The target is the J domain of chaperone protein DnaJ from Gluconacetobacter diazotrophicus.

Target sequence: DYYAVLEVTRDANGDELKKAYRRLAMQYHPDRNPGDASAEARFKEINEAYDILKDEQKRAAYDRFG

Starting nanobody (numbered sequentially, not by an antibody scheme): QVQLQESGGGLVQPGGSLRLSCAASGFNFNNYALGWVRQAPGEGREWVSAIIGMLDETYYADSVKGRFTIARDNVKNTLYLLMDSLKSDDTAVYYCARSANLEPTILEGYTYWGQGTQVTVSS

Structure prediction before any mutation:
């Protein structure tokens, strides 16, 4: 669930999504977590979630089909 | 290997325009803040503008706001700075730089730098 990945609710607005992404992306950034496979995996999940949810059309499709 | 290479500098009259390019390789543009920093002769480095890829957020120093536009092309892995209404005070070497700090106005957060391109605004 992309909303769970970003630690936000399903009704999060664009500003809330950006704020969540910024916090998590900095926490798990590969430059801050060198050699950490767990952090790398988490970082990829965060990027995937935000890439989908930041776009209104992709978000609507995700909410519909999962 | 992270590489940043600036181009597009030159001599221009006041009021003129230039477009700077920064060819980048060795990293994913969306994961970083990318910025332009300039240094006039005998001066310290001055942060100019930045963009955070995944957030599509752009930032400008007050001295350039309304005159400069930062942009990127993820297909070409290239960062741009469109400079309009140039003034003699804009004369400097312009550096392209990368930061893992997603608060991109902090100069010390930039850890990879290009070699710079000279912009000279002179009548």
């Amino acid at each position: 669930d992309y909303y769970a990945v970003l630690e936000v609710t399903r009704d999060a607005n664009g500003d809330e999504l950006k704020k969540a992404y910024r916090r998590l992306a900095m926490q798990y950034h590969p430059d801050r977590n060198p050699g950490d496979a767990s952090a790398e995996a988490r970082f990829k999940e965060i990027n995937e979630a935000y890439d989908i949810l930041k776009d209104e059309q992709k978000r609507a499709a995700y909410d519909r089909f999962g | 290997q992270v590489q940043l290479q600036e181009s597009g500098g030159g001599l221009v009259q006041p009021g003129g325009s230039l477009r700077l390019s920064c060819a980048a390789s060795g990293f994913n543009f969306n994961n970083y803040a990318l910025g332009w920093v300039r240094q006039a002769p005998g001066e310290g480095r001055e942060w100019v503008s930045a963009i955070i890829g995944m957030l599509d957020e752009t930032y400008y120093a007050d001295s350039v706001k309304g005159r400069f536009t930062i942009a990127r092309d993820n297909v070409k892995n290239t960062l741009y700075l469109l400079m309009d209404s140039l003034k003699s005070d804009d004369t400097a070497v312009y550096y392209c730089a990368r930061s893992a700090n997603l608060e991109p106005t902090i100069l010390e957060g930039y850890t990879y730098w290009g070699q710079g391109t000279q912009v000279t605004v002179s009548s």

All structures and binding effects here are computed predictions, and none comes from an experiment.

Step 1. What does L102->W, in the nanobody's CDR3, do to the starting design?

Prediction: The variant ranks lower, so the start remains the parent sequence. Neither design has a reliably modelled position on the target, so no contact explains the cost of the larger, aromatic side chain.

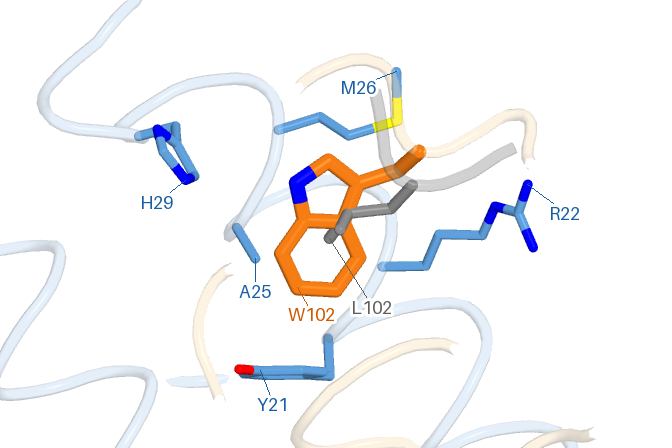
L102->W near target Y21, R22, A25, M26 and H29, with the old side chain gray, the new one orange and target residues blue. Here and below, any dashes link polar atoms that lie close in one sampled model; only those that persist from model to model count as bonds in the text.

Step 2. How does the binder fare with E57->Q in CDR2 and R98->N in CDR3?

Prediction: It scores below the parent sequence. Each mutation removes a charge, but with the binding geometry uncertain before and after, the loss cannot be traced to either one.

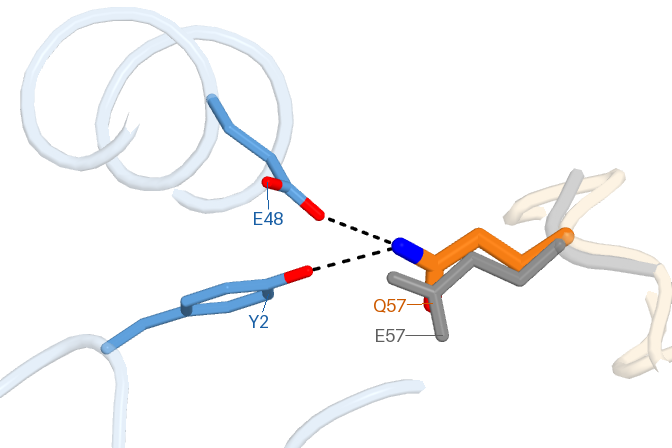
E57->Q near target Y2 and E48, with the old binder laid onto the new pose.

Step 3. What follows from Y59->F in CDR2?

Prediction: The ranking is about the same, and Y59 stays. The mutation keeps the ring and removes its hydroxyl. The complex is still too uncertain to show whether either form touches the target.

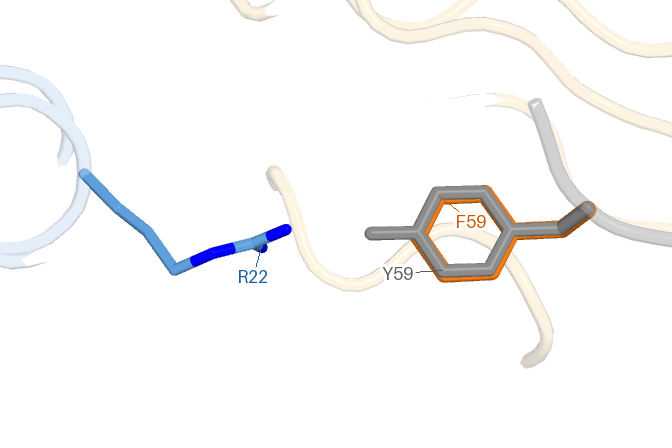
Y59->F, shown with target R22.

Step 4. What happens when M54->Y in CDR2 is paired with R98->T in CDR3?

Prediction: Predicted binding is weaker, and the pair is dropped. Both variants that replace binder R98 have lost ground, which hints that the arginine matters. Each carries a second mutation, however, and neither offers trustworthy contacts.

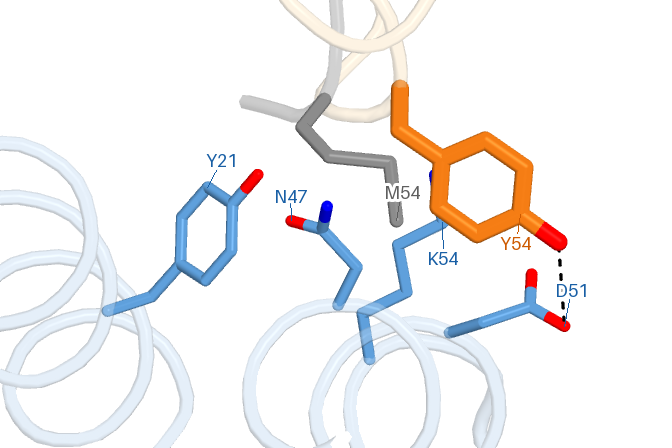
M54->Y near target Y21, N47, D51 and K54.

Step 5. How do L55->I in CDR2 and L102->V in CDR3 affect the design?

Prediction: The variant ranks higher and becomes the parent sequence. The binder now has a well-defined position, with I55 against target K18, Y21 and Y50, and V102 against target M26 and R32. Aliphatic side chains suit these rings and the nonpolar stretches of the longer residues. Without earlier contacts to compare, it is unclear why branching nearer the backbone would help, or which mutation is responsible.

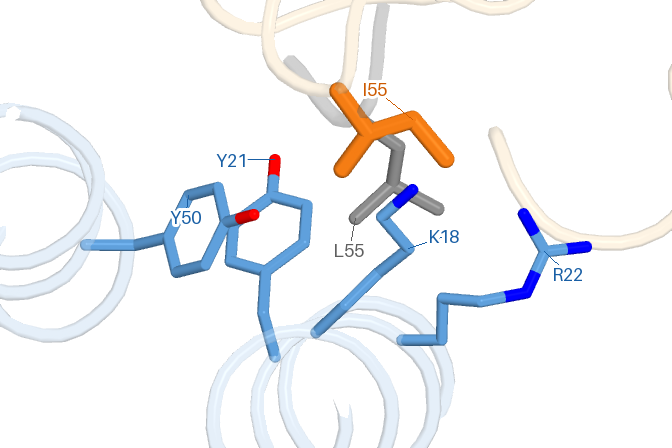
L55->I among target K18, Y21, R22 and Y50.

Step 6. What is the effect of Y32->N in CDR1 together with E57->M in CDR2?

Prediction: The pair scores far below the parent sequence and is set aside. Binder Y32 had rested against target H29, P30 and F43, while binder E57 formed salt bridges with target K18 and R22. The variant can no longer be placed reliably. Losing the ring, the negative charge or both could account for that.

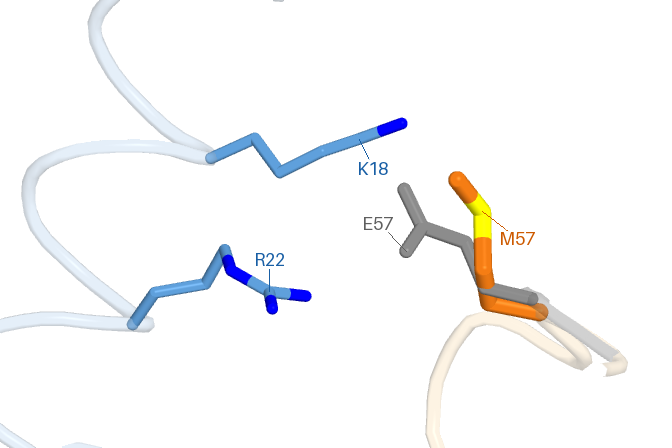
E57->M near target K18 and R22, with the variant laid onto the earlier design's pose.

Step 7. Where does G109->E in CDR3 leave the design?

Prediction: Predicted binding is much stronger, and E109 joins the parent sequence. The glycine had no lasting contact with the target, whereas the glutamate forms a salt bridge with target R32. Binder A100 also gains a backbone hydrogen bond to that arginine. The new charge pair may hold target R32 where the rest of the loop can engage it.

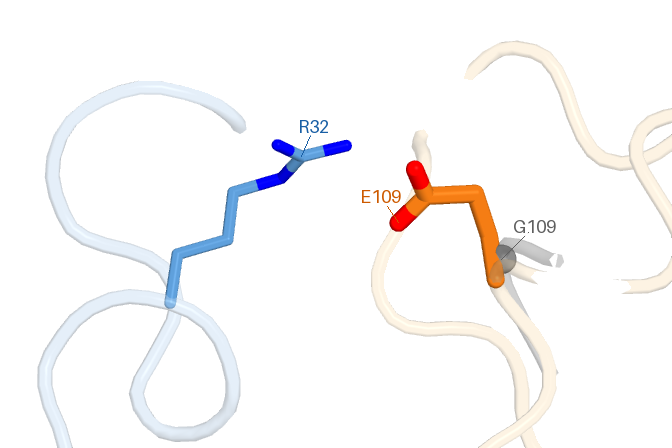
G109->E beside target R32.

Step 8. What does N101->G in CDR3 change?

Prediction: The variant is about level with the parent sequence, which keeps N101. The asparagine only grazes target M26 and R32, and the glycine just brushes R32. In this setting the side chain seems to contribute little.

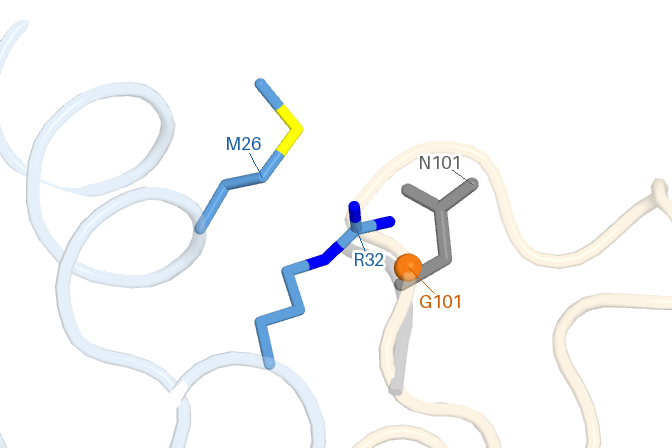
N101->G near target M26 and R32.

Step 9. What if N101->G comes with its CDR3 neighbour V102->L?

Prediction: Together they are predicted to destabilize the complex greatly, and neither is kept. Binder V102 lay against target R22, but L102 meets target Y21 instead. G101 only skims target H29 and R32. Binder S99 loses its backbone hydrogen bond to target H29, and binder T111 loses its packing against target D31. Since N101->G alone was neutral, leucine appears costly in this setting, perhaps because it shifts a loop loosened by glycine.

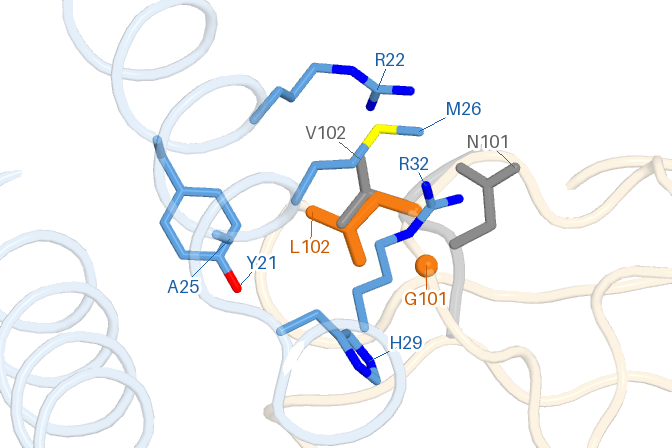
V102->L and N101->G with target Y21, R22, A25, M26, H29 and R32.

Step 10. How does the design respond to N31->E in CDR1 and S99->R in CDR3?

Prediction: It ranks far lower, leaving the parent sequence unchanged. Binder N31 had sat against target F43 and N47, and binder S99 made a backbone hydrogen bond to target H29. With longer, charged residues at both sites, no dependable binding mode emerges. Either could fit poorly, and the step does not separate them.

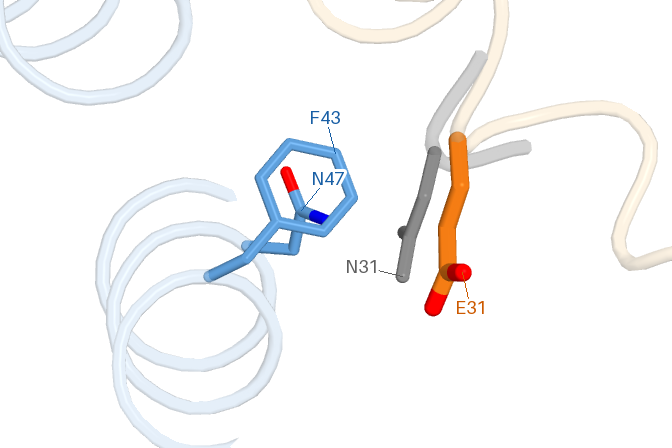
N31->E near target F43 and N47.

Step 11. What comes of combining G53->I in CDR2 with N101->G in CDR3?

Prediction: Predicted binding is essentially unchanged, and the parent sequence stands. Binder position 53 loses its faint touch on target K54, while position 101 trades glancing contacts with target M26 and R32 for a backbone hydrogen bond to target D31.

Elsewhere, binder N31 and I55 gain backbone hydrogen bonds to target H29 and K18, respectively, and binder I52 meets target R22. In exchange, binder N31, Y32 and M54 part from target N47, F43 and D51, respectively. The gains and losses may roughly cancel.

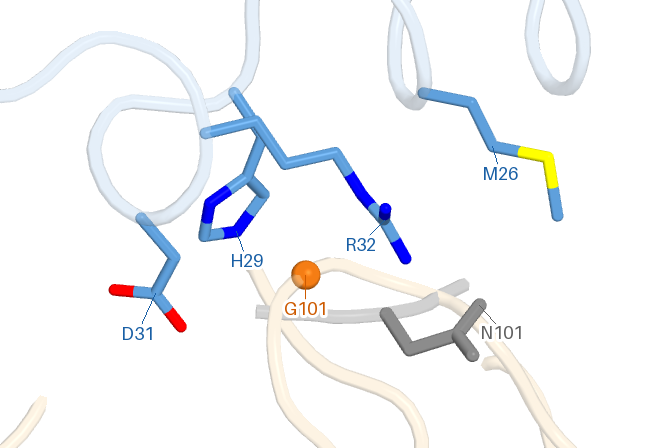
N101->G with target M26, H29, D31 and R32.

Step 12. How does Y32->F in CDR1, made alongside V102->L in CDR3, turn out?

Prediction: The variant scores above the parent sequence and replaces it. F32 keeps the tyrosine's contacts with target H29, P30 and F43, so these apparently need no hydroxyl. L102 retains valine's packing against target R22, adds a backbone hydrogen bond to it and reaches target M26. Unlike in step 9, the leucine is accompanied by binder N101 and F32, which may let it sit differently. Neither mutation can take sole credit.

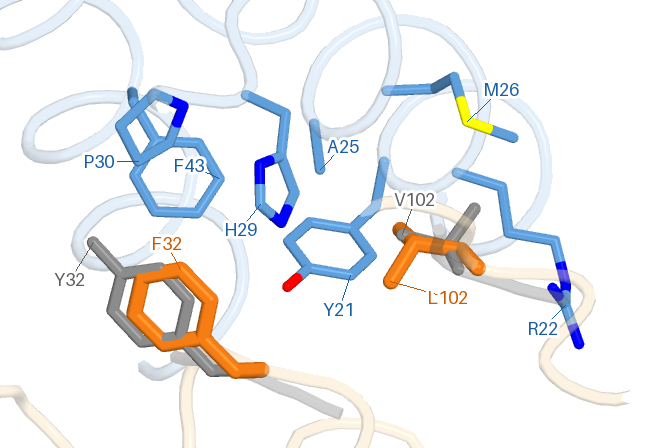
Y32->F and V102->L with target Y21, R22, A25, M26, H29, P30 and F43.

Step 13. What does G53->I in CDR2 do on its own?

Prediction: This variant ranks much lower, so G53 stays. Neither residue holds a steady contact with the target, which suggests an indirect effect. Binder N31, I55 and N101 gain backbone hydrogen bonds to target H29, K18 and D31, respectively. However, binder F32 comes away from target P30 and F43, and binder N31 from target N47.

The added bulk may disturb CDR1 packing. Yet step 11 tolerated the same mutation with some similar losses, so the cost seems to depend on the surrounding sequence, and contacts explain it only partly.

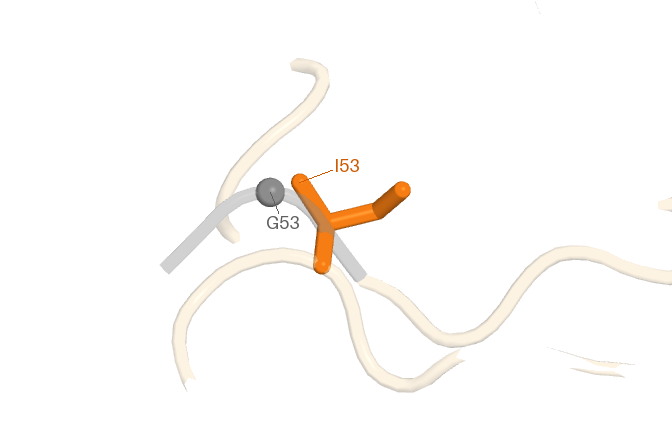
G53->I, with no target residue close enough to be drawn.

Step 14. What results from N31->L in CDR1 plus N101->D in CDR3?

Prediction: Predicted binding is far weaker, and both asparagines are retained. Binder N31 had contacted target F43 and N47, and in this parent sequence N101 leans on target M26. The variant's placement is uncertain. Leucine removes a polar group near target N47, and aspartate puts a charge beside a methionine; either might be unfavorable.

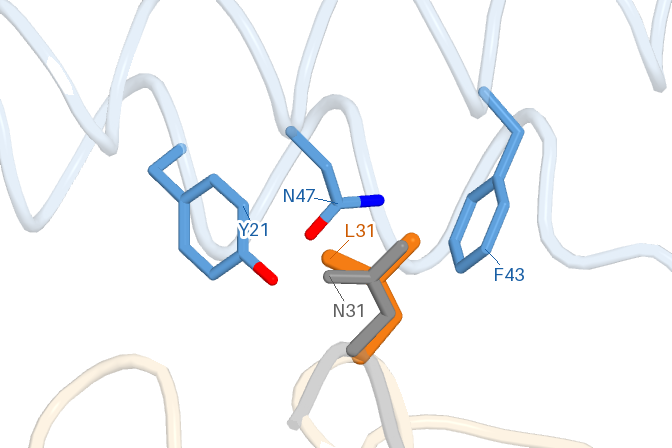
N31->L near target Y21, F43 and N47, with the variant laid onto the earlier design's pose.

Step 15. How does I55->L in CDR2 compare with the parent sequence?

Prediction: It is predicted to stabilize the complex and is carried forward. Leucine keeps isoleucine's contacts with target K18, Y21 and Y50 and adds target R22. The two are isomers, so shape is the likely reason. This restores the starting residue, a reminder that the joint gain in step 5 never established isoleucine as the better choice.

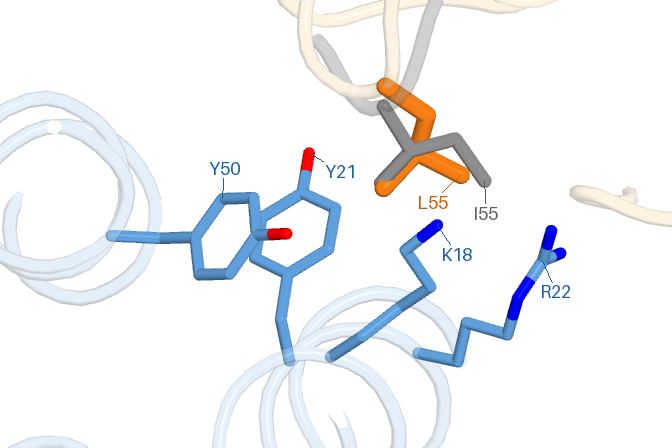
I55->L among target K18, Y21, R22 and Y50.

Step 16. What do L102->F and T111->H, both in CDR3, do together?

Prediction: They leave the ranking roughly where it was and are not adopted. F102 preserves leucine's backbone hydrogen bond to target R22 and its packing against R22 and M26, while extending to target Y21 and A25. Meanwhile, binder T111's hydrogen bond to target D31 gives way to a marginal histidine contact, and binder L55 loses target R22. The broader packing may offset these losses.

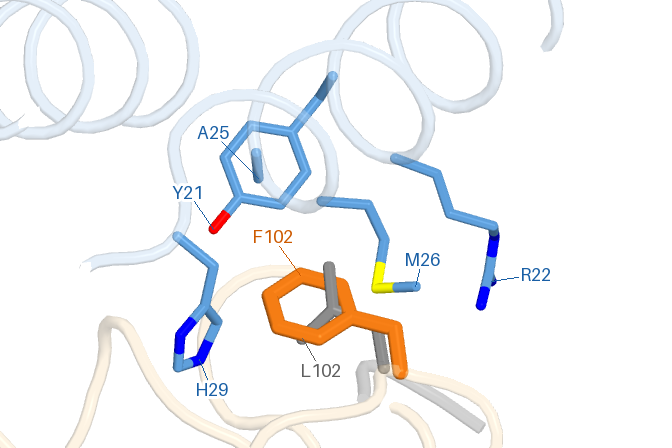
L102->F near target Y21, R22, A25, M26 and H29.

Step 17. What is the consequence of S99->Y in CDR3?

Prediction: The design scores below the parent sequence, so serine remains. The backbone hydrogen bond to target H29 survives. Binder L102 gains contact with target A25 and binder E103 with target M26, but binder L55 leaves target R22 and binder A100 leaves target D31. The large ring may push the loops into a less favorable fit.

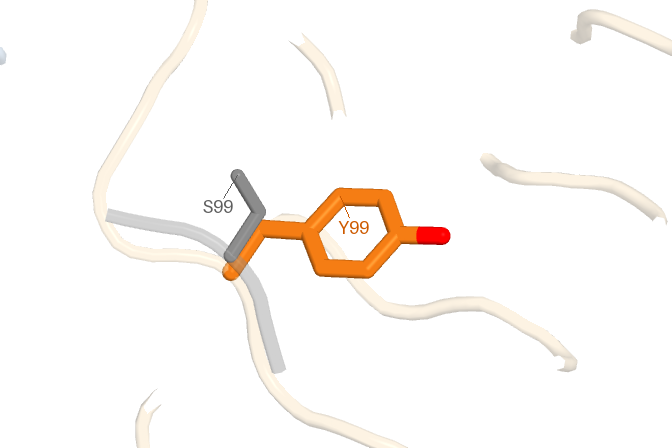
S99->Y, with no target residue near enough to be shown.

Step 18. How does the binder fare with F32->Y in CDR1 and N101->G in CDR3?

Prediction: It ranks far lower, and both mutations are discarded. Y32 still meets target H29 and F43 but loses P30. Binder position 101 goes from packing against target M26 to merely grazing M26, H29 and R32. Step 9 also combined binder Y32, G101 and L102 and fell sharply, so that combination looks unfavorable, though this step isolates neither mutation.

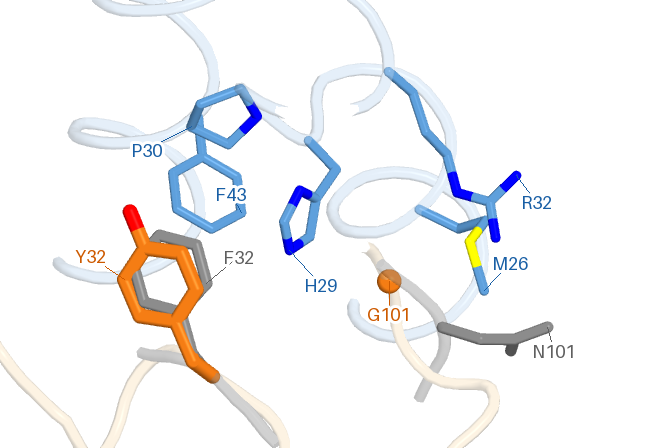
F32->Y and N101->G with target M26, H29, P30, R32 and F43.

Step 19. What happens with R98->Y in CDR3?

Prediction: The mutation is predicted to destabilize the complex severely, and R98 is kept. The arginine forms a salt bridge with target D31, which uncharged tyrosine cannot replace, and the variant has no well-defined position on the target. The charge pair is probably important, consistent with the losses in steps 2 and 4.

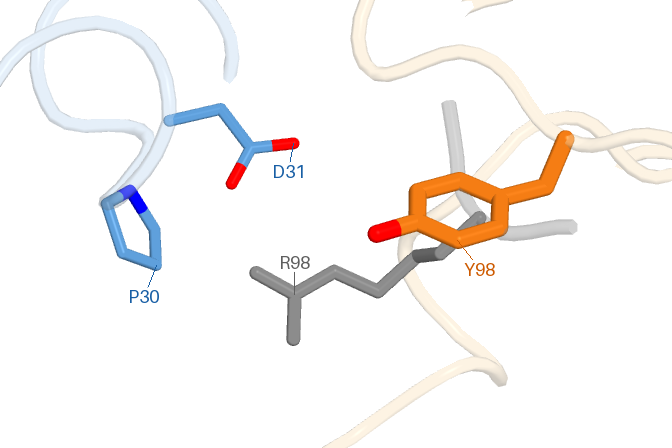
R98->Y near target P30 and D31.

The best design overall is the one from step 15: QVQLQESGGGLVQPGGSLRLSCAASGFNFNNFALGWVRQAPGEGREWVSAIIGMLDETYYADSVKGRFTIARDNVKNTLYLLMDSLKSDDTAVYYCARSANLEPTILEEYTYWGQGTQVTVSS

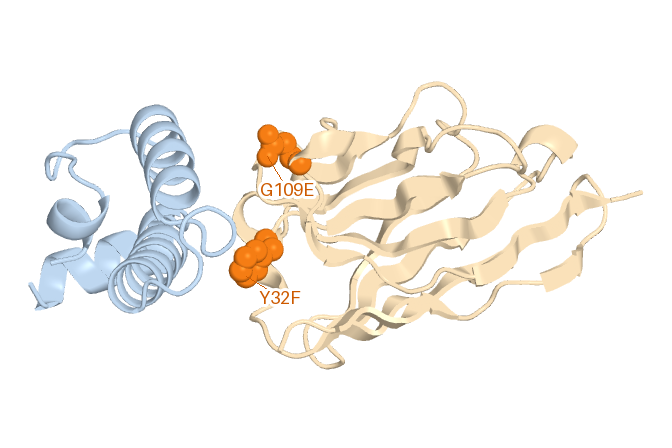
The whole final complex, with the target pale blue, the binder pale orange and the side chains that differ from the start as orange spheres.

This design ranks far higher than the start and has a confidently predicted interface. It differs only by Y32->F and G109->E, since positions 55 and 102 both return to leucine.

Against this target, the predictions favor matched charges at three sites: binder E57 with target K18 and R22, binder R98 with target D31, and binder E109 with target R32. Single mutations support the last two. More of CDR3 holds the same target loop. Binder S99 and A100 make backbone hydrogen bonds to target H29 and R32, respectively, while binder T111 hydrogen-bonds to target D31 and binder Y112 rests against it.

They also favor nonpolar side chains along the target's helices. Binder M54 spans target Y21, N47, Y50, D51 and K54, and binder L55 fits among target K18, Y21, R22 and Y50. Binder L102 covers target R22 and M26, with N101 beside it on M26. In CDR1, the preferred arrangement is an aromatic F32 against target H29, P30 and F43, with a small, neutral N31 against target F43 and N47.

The predictions argue against replacing binder R98, putting a bulky residue at 99, or combining G101 with Y32 and L102. Glycine is the safer choice at 53, despite its lack of steady contact. Replacing binder N31, M54 or E57, or removing the ring at 32, also looks risky, although that evidence comes only from paired mutations.